# Shaping an antibody against a Salmonella alpha amylase domain

The target is an alpha amylase C-terminal domain-containing protein from Salmonella enterica, possibly just one domain of it: SNCIAFSRSGTEENPGCVVVLSNGDDGEKTLLLGDNYANKTWRDFLGNRNEHVVTNDQGEATFFCNAGSVSVWVIEDV

The starting antibody Fv is: VH: EVQLVESGGGLVQPGGSLRLSCAASGFTVDDYAIHWVRQAPGKGLEWVGALAVSGTPYYNSNLKSRFTISRDTSKNTVYLQMNSLRAEDTAVYYCARILIRGLSRAIGYWGQGTLVTVSS VL: DIQMTQSPSSLSASVGDRVTITCRASESISSWLSWYQQKPGKAPKLLIYNANKLQSGVPSRFSGSGSGTDFTLTISSLQPEDFATYYCKQYYTVPFTFGQGTKVEIK

A model of the two together, with the target as the first chain:
Amino acid sequence: SNCIAFSRSGTEENPGCVVVLSNGDDGEKTLLLGDNYANKTWRDFLGNRNEHVVTNDQGEATFFCNAGSVSVWVIEDV
Amino acid sequence: EVQLVESGGGLVQPGGSLRLSCAASGFTVDDYAIHWVRQAPGKGLEWVGALAVSGTPYYNSNLKSRFTISRDTSKNTVYLQMNSLRAEDTAVYYCARILIRGLSRAIGYWGQGTLVTVSS
Amino acid sequence: DIQMTQSPSSLSASVGDRVTITCRASESISSWLSWYQQKPGKAPKLLIYNANKLQSGVPSRFSGSGSGTDFTLTISSLQPEDFATYYCKQYYTVPFTFGQGTKVEIK
Repeated sequence: SNCIAFSRSGTEENPGCVVVLSNGDDGEKTLLLGDNYANKTWRDFLGNRNEHVVTNDQGEATFFCNAGSVSVWVIEDV
Repeated sequence: EVQLVESGGGLVQPGGSLRLSCAASGFTVDDYAIHWVRQAPGKGLEWVGALAVSGTPYYNSNLKSRFTISRDTSKNTVYLQMNSLRAEDTAVYYCARILIRGLSRAIGYWGQGTLVTVSS
Repeated sequence: DIQMTQSPSSLSASVGDRVTITCRASESISSWLSWYQQKPGKAPKLLIYNANKLQSGVPSRFSGSGSGTDFTLTISSLQPEDFATYYCKQYYTVPFTFGQGTKVEIK
């Protein structure tokens, strides 16, 4: 596969992140992060993607990255 | 000591504009989300919007087209720009900071409020 | 938008009474709910966050419970300084919303 993703667990005060990498075409991966991450808005910390991603009631969402690139998604602190 | 001090309120005619300021001390305004909440005389609390740590603004959907939230980190100040004001915008406006960063984002610190009166 | 409905809208109570205020969300908000106390002419003050966590400096007679849609603020033994208006607030999804308030008065 030319696209992988992983998440790093965090704490309540220091939430983790989601990293998506592709060494080929545009990539996407769906991750289930759990109830504590339900209905959270995520942004790409690196600015390579401009959209926001919102996790559902189970803390699940699809995260994207550009071709041959990386995105690092962090929770919008609002 | 965390403090938030609102200013810029006053009397304005319908259709007018007003910019409220929220001067922060004891923390840096780009480190915590800042919210605006209003309260019409004798009424309950209404969320106006917020500026996320990232600088992305979020608004009450009924106010989005008329109100803008921004910040000036060099002055440690958040602004609420209000345009096309209506009588129903008459309220005390509070700025407020989240209690802690992270997943749990309850509002924890409030300013004293500034009164905006929109009247003919 | 998520509507927050408080009950009762007002109540009269005596010092020493146990007071219970409820807040119901129109859809699940998990535990993302806070309670505020407001006295006339003053800004609101945080009492409880994340449904049941007591804010620093708030007396232990205040407690919160619930998750999902049904939440309760309890004052175990009402004191003279507790006569105020109480609001719940959800912060599960934008726009964030408050309950309409519950006024607690001296009987």

The site combines acidic loop residues (Glu12, Asp57, Glu76, Asp77), the stretch from Asn36 to Lys40, and nonpolar Pro15, Ile75 and Val78. Antibody residues are marked VH or VL, unmarked residues belong to the target, and numbering is sequential along each chain.

All structures and binding effects here are computed, not measured. Each step modifies the current lead, initially the starting antibody.

## CDR-H3 and its neighbours

What follows from changing VH glycine 102 to aspartate, where the backbone hydrogen-bonds to Asp77?

Prediction: The change is predicted to impair binding, and no reliable pose emerges. In this lead's arrangement, a carboxylate may sit poorly beside Asp77.

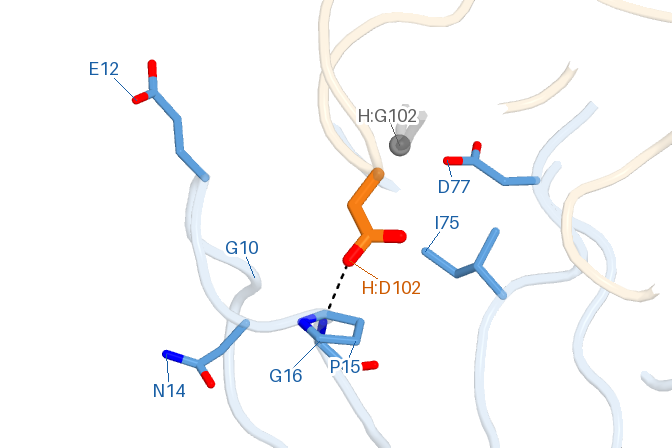
VH glycine 102 to aspartate near Pro15 and Asp77, with the old side chain gray, the new orange and target residues blue. Here and below, any dashes link polar atoms that lie close in one sampled model; a bond that most other predictions lack is treated as absent in the text.

VH Leu103 packs against Glu12, Pro15 and Tyr37, and its backbone bonds to Glu12 and Lys40. How does VH leucine 103 to isoleucine fare?

Prediction: Predicted affinity decreases, and the placement is uncertain. Branching closer to the backbone may fit this surface less well.

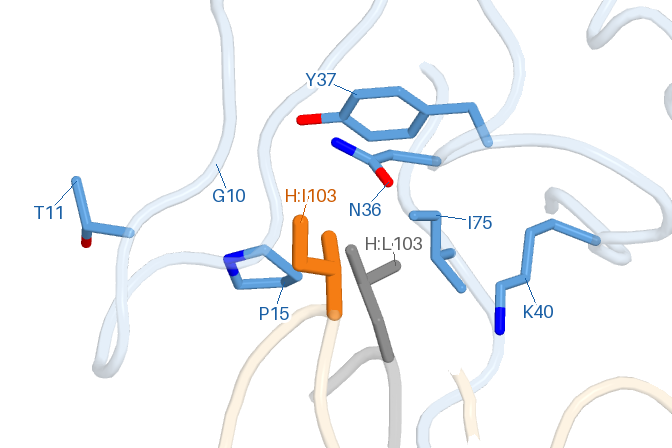
VH leucine 103 to isoleucine near Pro15, Tyr37 and Lys40.

What about VH leucine 103 to tyrosine with VL tyrosine 92 to leucine, replacing a residue that hydrogen-bonds to Asn39 and Asp57?

Prediction: This variant is less likely to bind, by the model, and has no settled pose. Added bulk in VH or the lost VL hydroxyl could be responsible.

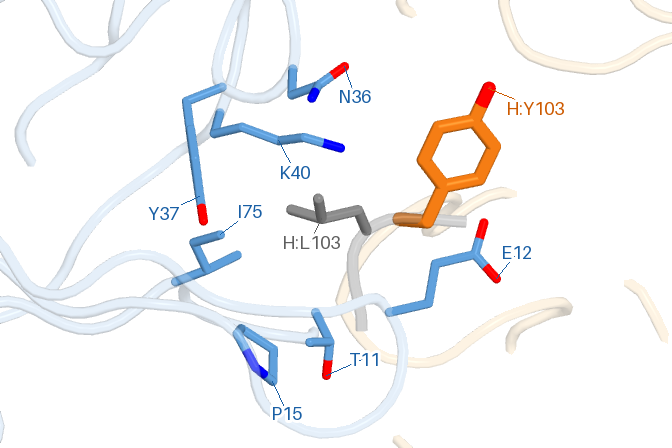
VH leucine 103 to tyrosine near Glu12, Pro15 and Tyr37.

VH Ala33 rests against Val78. What happens with VH alanine 33 to leucine plus VH leucine 103 to phenylalanine?

Prediction: The pair is predicted to be very harmful. Both side chains grow, so crowding is plausible, though there is no dependable structure to show it.

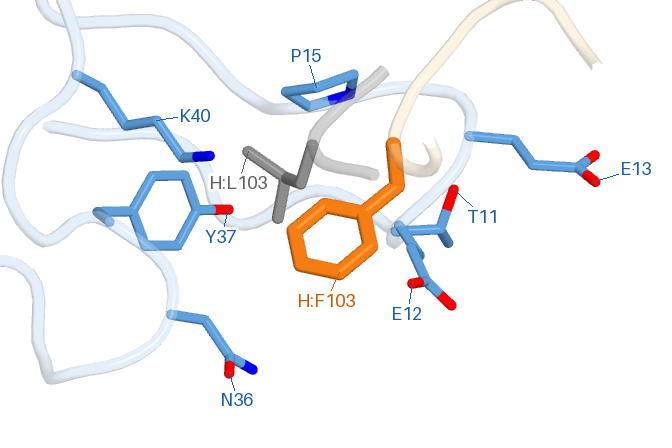
VH leucine 103 to phenylalanine, overlaid on the earlier pose near Pro15 and Tyr37.

VL Asn50 hydrogen-bonds to Glu12. What does VL asparagine 50 to histidine do?

Prediction: It is predicted to impair binding, with the pose unresolved. A rigid ring may not reproduce the amide's bonding geometry.

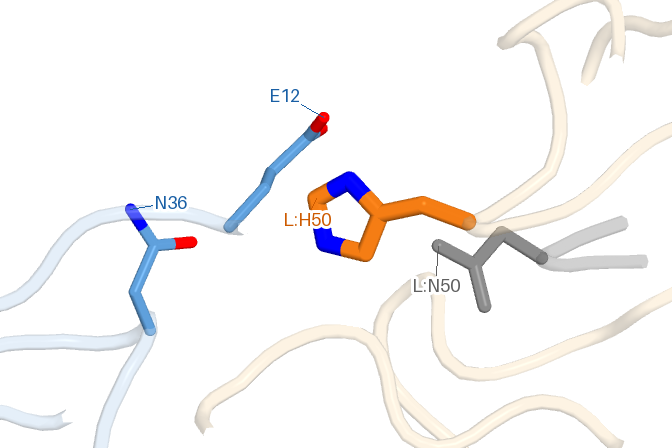
VL asparagine 50 to histidine near Glu12 and Asn36.

VH Ile98 only grazes Asp77 and Val78. What comes of VH isoleucine 98 to tyrosine?

Prediction: The change is predicted to be harmless, but is not kept. Tyrosine hydrogen-bonds to Asp77 while VH Arg101 and VH Gly102 lose their bonds to it, so gains and losses may cancel.

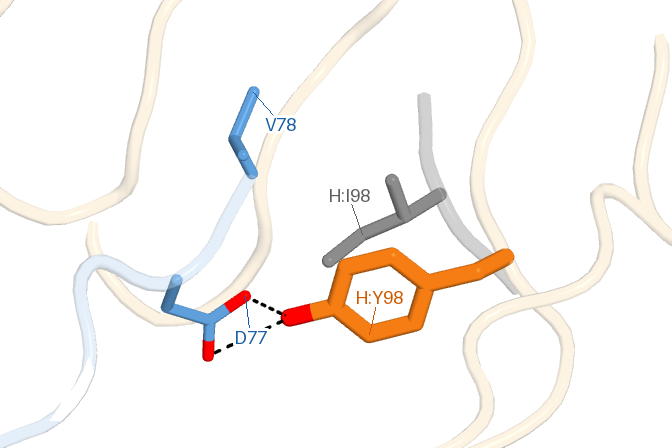
VH isoleucine 98 to tyrosine near Asp77 and Val78.

## Around Asn39 and the target's tail

What if the step is VL tyrosine 92 to lysine, at the contact with Asn39 and Asp57?

Prediction: Predicted affinity decreases, and no clear pose forms. A positive charge near Asp57 apparently cannot replace what tyrosine supplies.

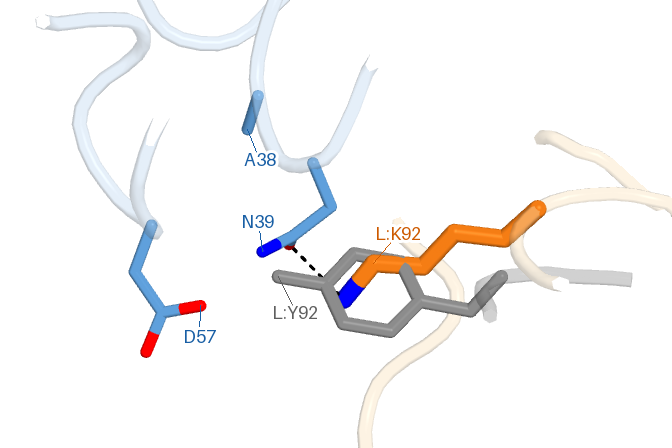
VL tyrosine 92 to lysine near Asn39 and Asp57.

VH His35 skims Val78, VH Ser54 contacts Arg43 and Glu76, and VH Arg105 lies along Glu76 to Val78, salt-bridging Asp77. What results from combining VH histidine 35 to phenylalanine, VH serine 54 to asparagine, VH arginine 105 to leucine and VL tyrosine 92 to tryptophan?

Prediction: The variant is far less likely to bind, by the model, and cannot be placed reliably. Lost polar contacts or extra bulk may matter, but no single change can be blamed.

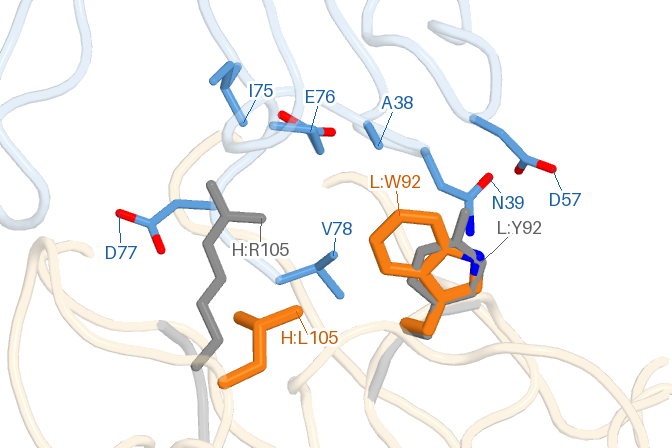
VH arginine 105 to leucine and VL tyrosine 92 to tryptophan, overlaid on the earlier pose near Asp77 and Asn39.

VL Trp32 lightly touches Asn36 and Lys40. How does VL tryptophan 32 to phenylalanine fare alongside VH leucine 103 to tyrosine?

Prediction: Together they are predicted to be harmful, leaving the pose uncertain. An aromatic ring at VH 103 is again suspect, though not tested alone.

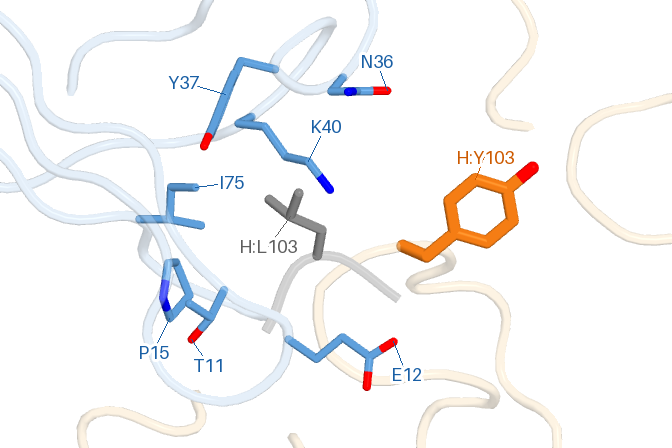
VH leucine 103 to tyrosine near Asn36, Tyr37 and Lys40.

VH Tyr58 hydrogen-bonds to Glu76 and leans on Val78. What about VH tyrosine 58 to asparagine with VH isoleucine 98 to valine?

Prediction: Predicted affinity decreases, without a trustworthy pose. Shrinking both residues may leave the target's tail less supported in this lead.

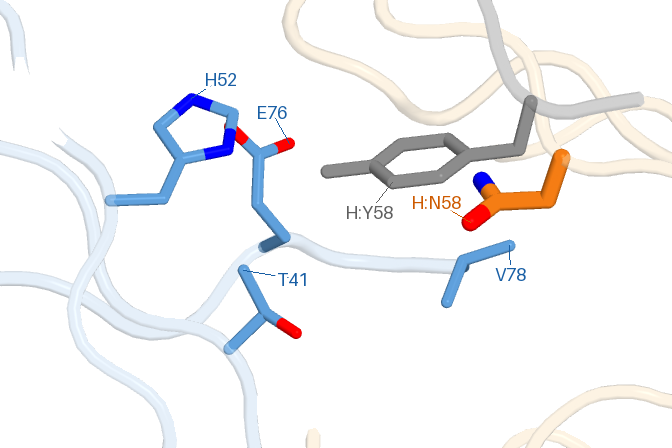
VH tyrosine 58 to asparagine near Glu76 and Val78.

VH Ile100 touches Glu13, and VL Lys53 salt-bridges Glu12. What is the joint effect of VH isoleucine 100 to valine, VH glycine 102 to aspartate, VH leucine 103 to lysine and VL lysine 53 to arginine?

Prediction: The set is predicted to impair binding, and its contacts are unresolved. Losing leucine's nonpolar packing is one of several possible causes.

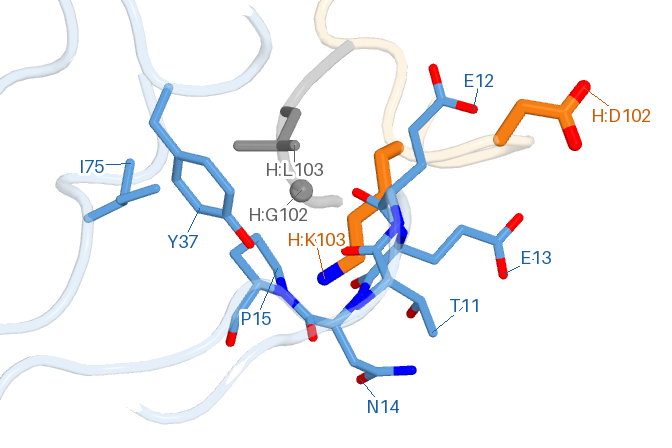
VH leucine 103 to lysine and VH glycine 102 to aspartate, overlaid on the earlier pose near Glu12 and Pro15.

VH Thr56 hydrogen-bonds to Glu76. Does VH threonine 56 to asparagine matter?

Prediction: Predicted affinity is about unchanged, and the current lead stays. Asparagine keeps the bond and rests against Glu76, apparently doing the same job.

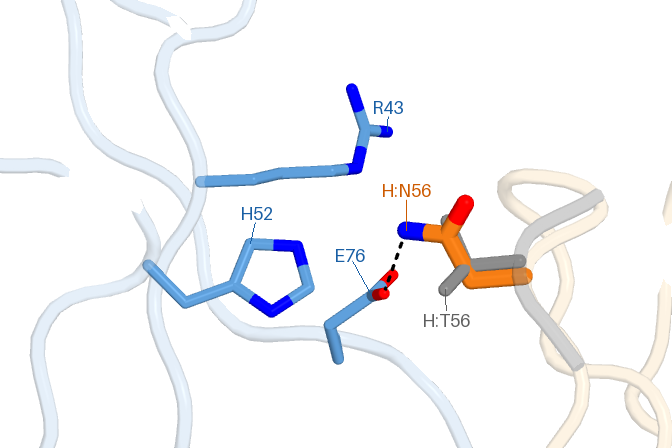
VH threonine 56 to asparagine near Arg43 and Glu76.

VH Arg105 pairs with Asp77 and bonds to the Glu76 backbone, but sits near positively charged Lys40. What does VH arginine 105 to isoleucine bring?

Prediction: It is predicted to be harmful, and no firm pose results. Isoleucine removes the like charge but cannot hydrogen-bond through its side chain, which may be the greater cost.

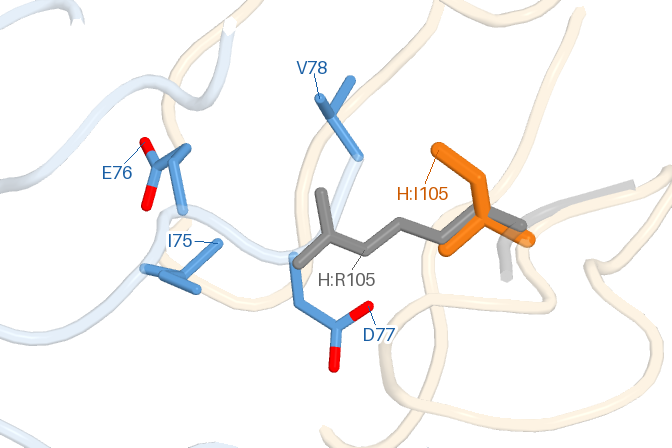
VH arginine 105 to isoleucine, overlaid on the earlier pose near Asp77 and Val78.

And VH arginine 105 to asparagine, starting from those same contacts?

Prediction: This is predicted to improve binding and becomes the current lead. Asparagine packs against Asp77 and Val78 and bonds to the Val78 backbone. The pose shifts: VH Val53 and VH Ser54 gain contacts with Glu76, VH Tyr58 loses its bond there, and VH Arg101 loses its Asp77 salt bridge. A neutral amide probably suits this spot by hydrogen-bonding without repelling Lys40.

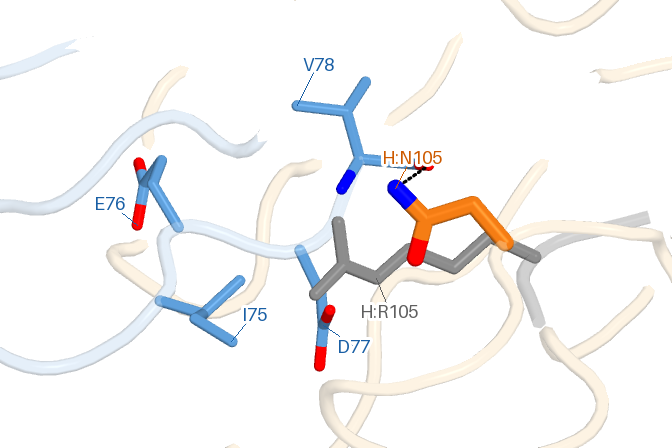
VH arginine 105 to asparagine near Asp77 and Val78.

## The loops flanking Asp77 and Asn39

VH Ala33 now touches Asp77 and Val78, while VL Ser30 brushes Asn39. What follows from VH alanine 33 to proline with VL serine 30 to alanine?

Prediction: Predicted affinity decreases. Proline keeps both contacts, and the new VL alanine makes no consistent one. Despite gains elsewhere, VH Val53 loses its backbone bond to Asp77, which may explain the decline.

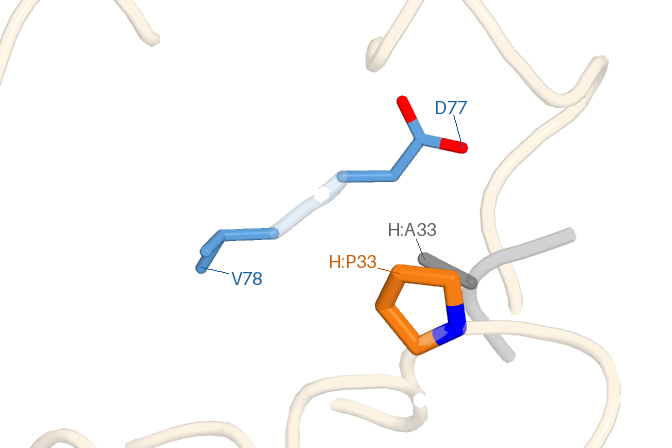
VH alanine 33 to proline near Asp77 and Val78.

In the current lead, VH Tyr58 rests on Val78, and the VH Gly102 backbone bonds to Lys40 and Asp77. How do VH tyrosine 58 to asparagine and VH glycine 102 to aspartate fare together?

Prediction: The pair is predicted to be helpful, and both are kept. Asparagine hardly reaches Val78. Aspartate retains the backbone bonds, packs against Ile75 and bonds to the Gly16 backbone, despite the nearby negative Asp77. Both changes appear in earlier losing steps, so the shifted pose may be what accommodates them; their separate contributions are unknown.

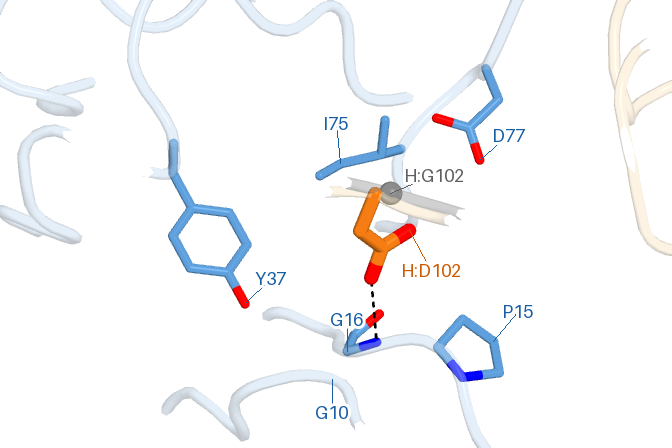
VH glycine 102 to aspartate near Gly16, Ile75 and Asp77.

VH Ser54 touches Arg43 and bonds to Glu76 through both backbone and side chain. What about VH serine 54 to threonine?

Prediction: Predicted affinity decreases sharply, and no credible pose remains. The hydroxyl survives, so the added methyl may crowd the site or misdirect the bond.

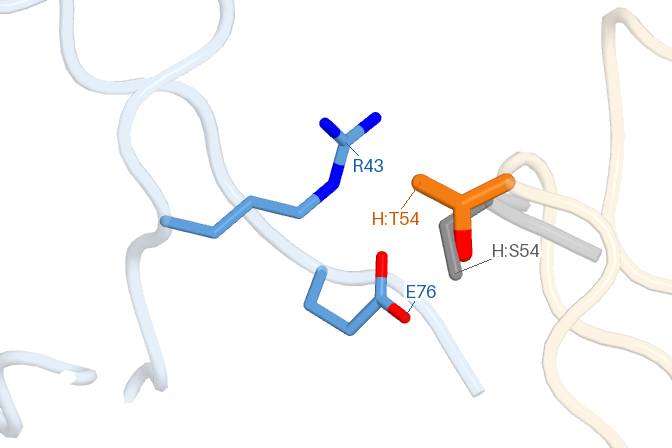
VH serine 54 to threonine, overlaid on the earlier pose near Arg43 and Glu76.

VH Ile100 now lacks a stable contact, VL Ser30 grazes Asn39, VL Tyr92 packs against it, and VL Phe96 meets Val78. What happens with VH isoleucine 100 to arginine, VL serine 30 to asparagine, VL tyrosine 92 to serine and VL phenylalanine 96 to histidine?

Prediction: The variant is more likely to bind, by the model, and becomes the current lead. VL Asn30 touches Ala38 and bonds to Asp57, VL Ser92 bonds to Asn39, VL His96 stays against Val78, and VH Arg100 just reaches Glu12. VH Arg101 also regains its salt bridge. The new polar contacts may drive the gain, but no change is isolated.

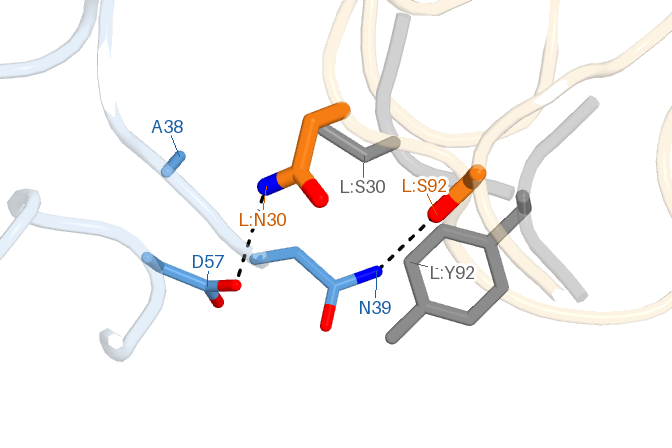
VL serine 30 to asparagine and VL tyrosine 92 to serine near Ala38, Asn39 and Asp57.

## The whole interface

The best design carries VH Asn58, Arg100, Asp102 and Asn105 with VL Asn30, Ser92 and His96. It is predicted to bind far better than the start, with moderate confidence in its modelled interface.

Its sequence is: VH: EVQLVESGGGLVQPGGSLRLSCAASGFTVDDYAIHWVRQAPGKGLEWVGALAVSGTPNYNSNLKSRFTISRDTSKNTVYLQMNSLRAEDTAVYYCARILRRDLSNAIGYWGQGTLVTVSS VL: DIQMTQSPSSLSASVGDRVTITCRASESINSWLSWYQQKPGKAPKLLIYNANKLQSGVPSRFSGSGSGTDFTLTISSLQPEDFATYYCKQYSTVPHTFGQGTKVEIK

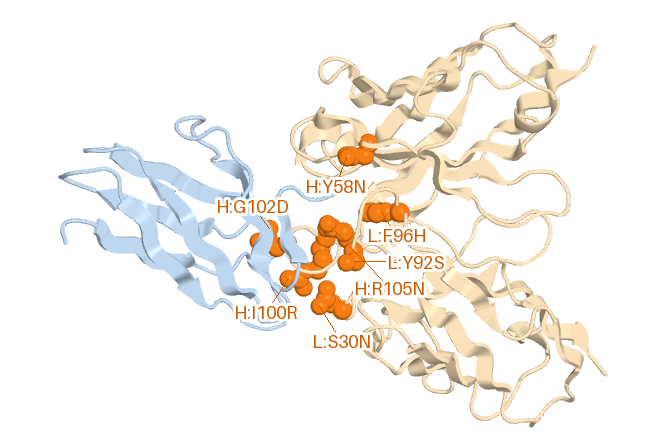
The final complex, with the target pale blue, the antibody pale orange and changed side chains as orange spheres.

What does this target want? The predictions favor a close hold on its tail: serine at VH 54 for Glu76, the VH Val53 backbone and VH Arg101 for Asp77, and a neutral hydrogen-bonding amide at VH 105, with small VH Ala33 beside Val78. They also favor leucine at VH 103 against Tyr37 and, as part of a group of changes, compact polar residues at VL 30 and 92 facing Asp57 and Asn39.

Aspartate at VH 102 is favored only in the company of VH Asn105 and VH Asn58. The predictions argue against threonine at VH 54, nonpolar residues at VH 105, isoleucine and probably aromatic rings at VH 103, histidine at VL 50 and lysine at VL 92.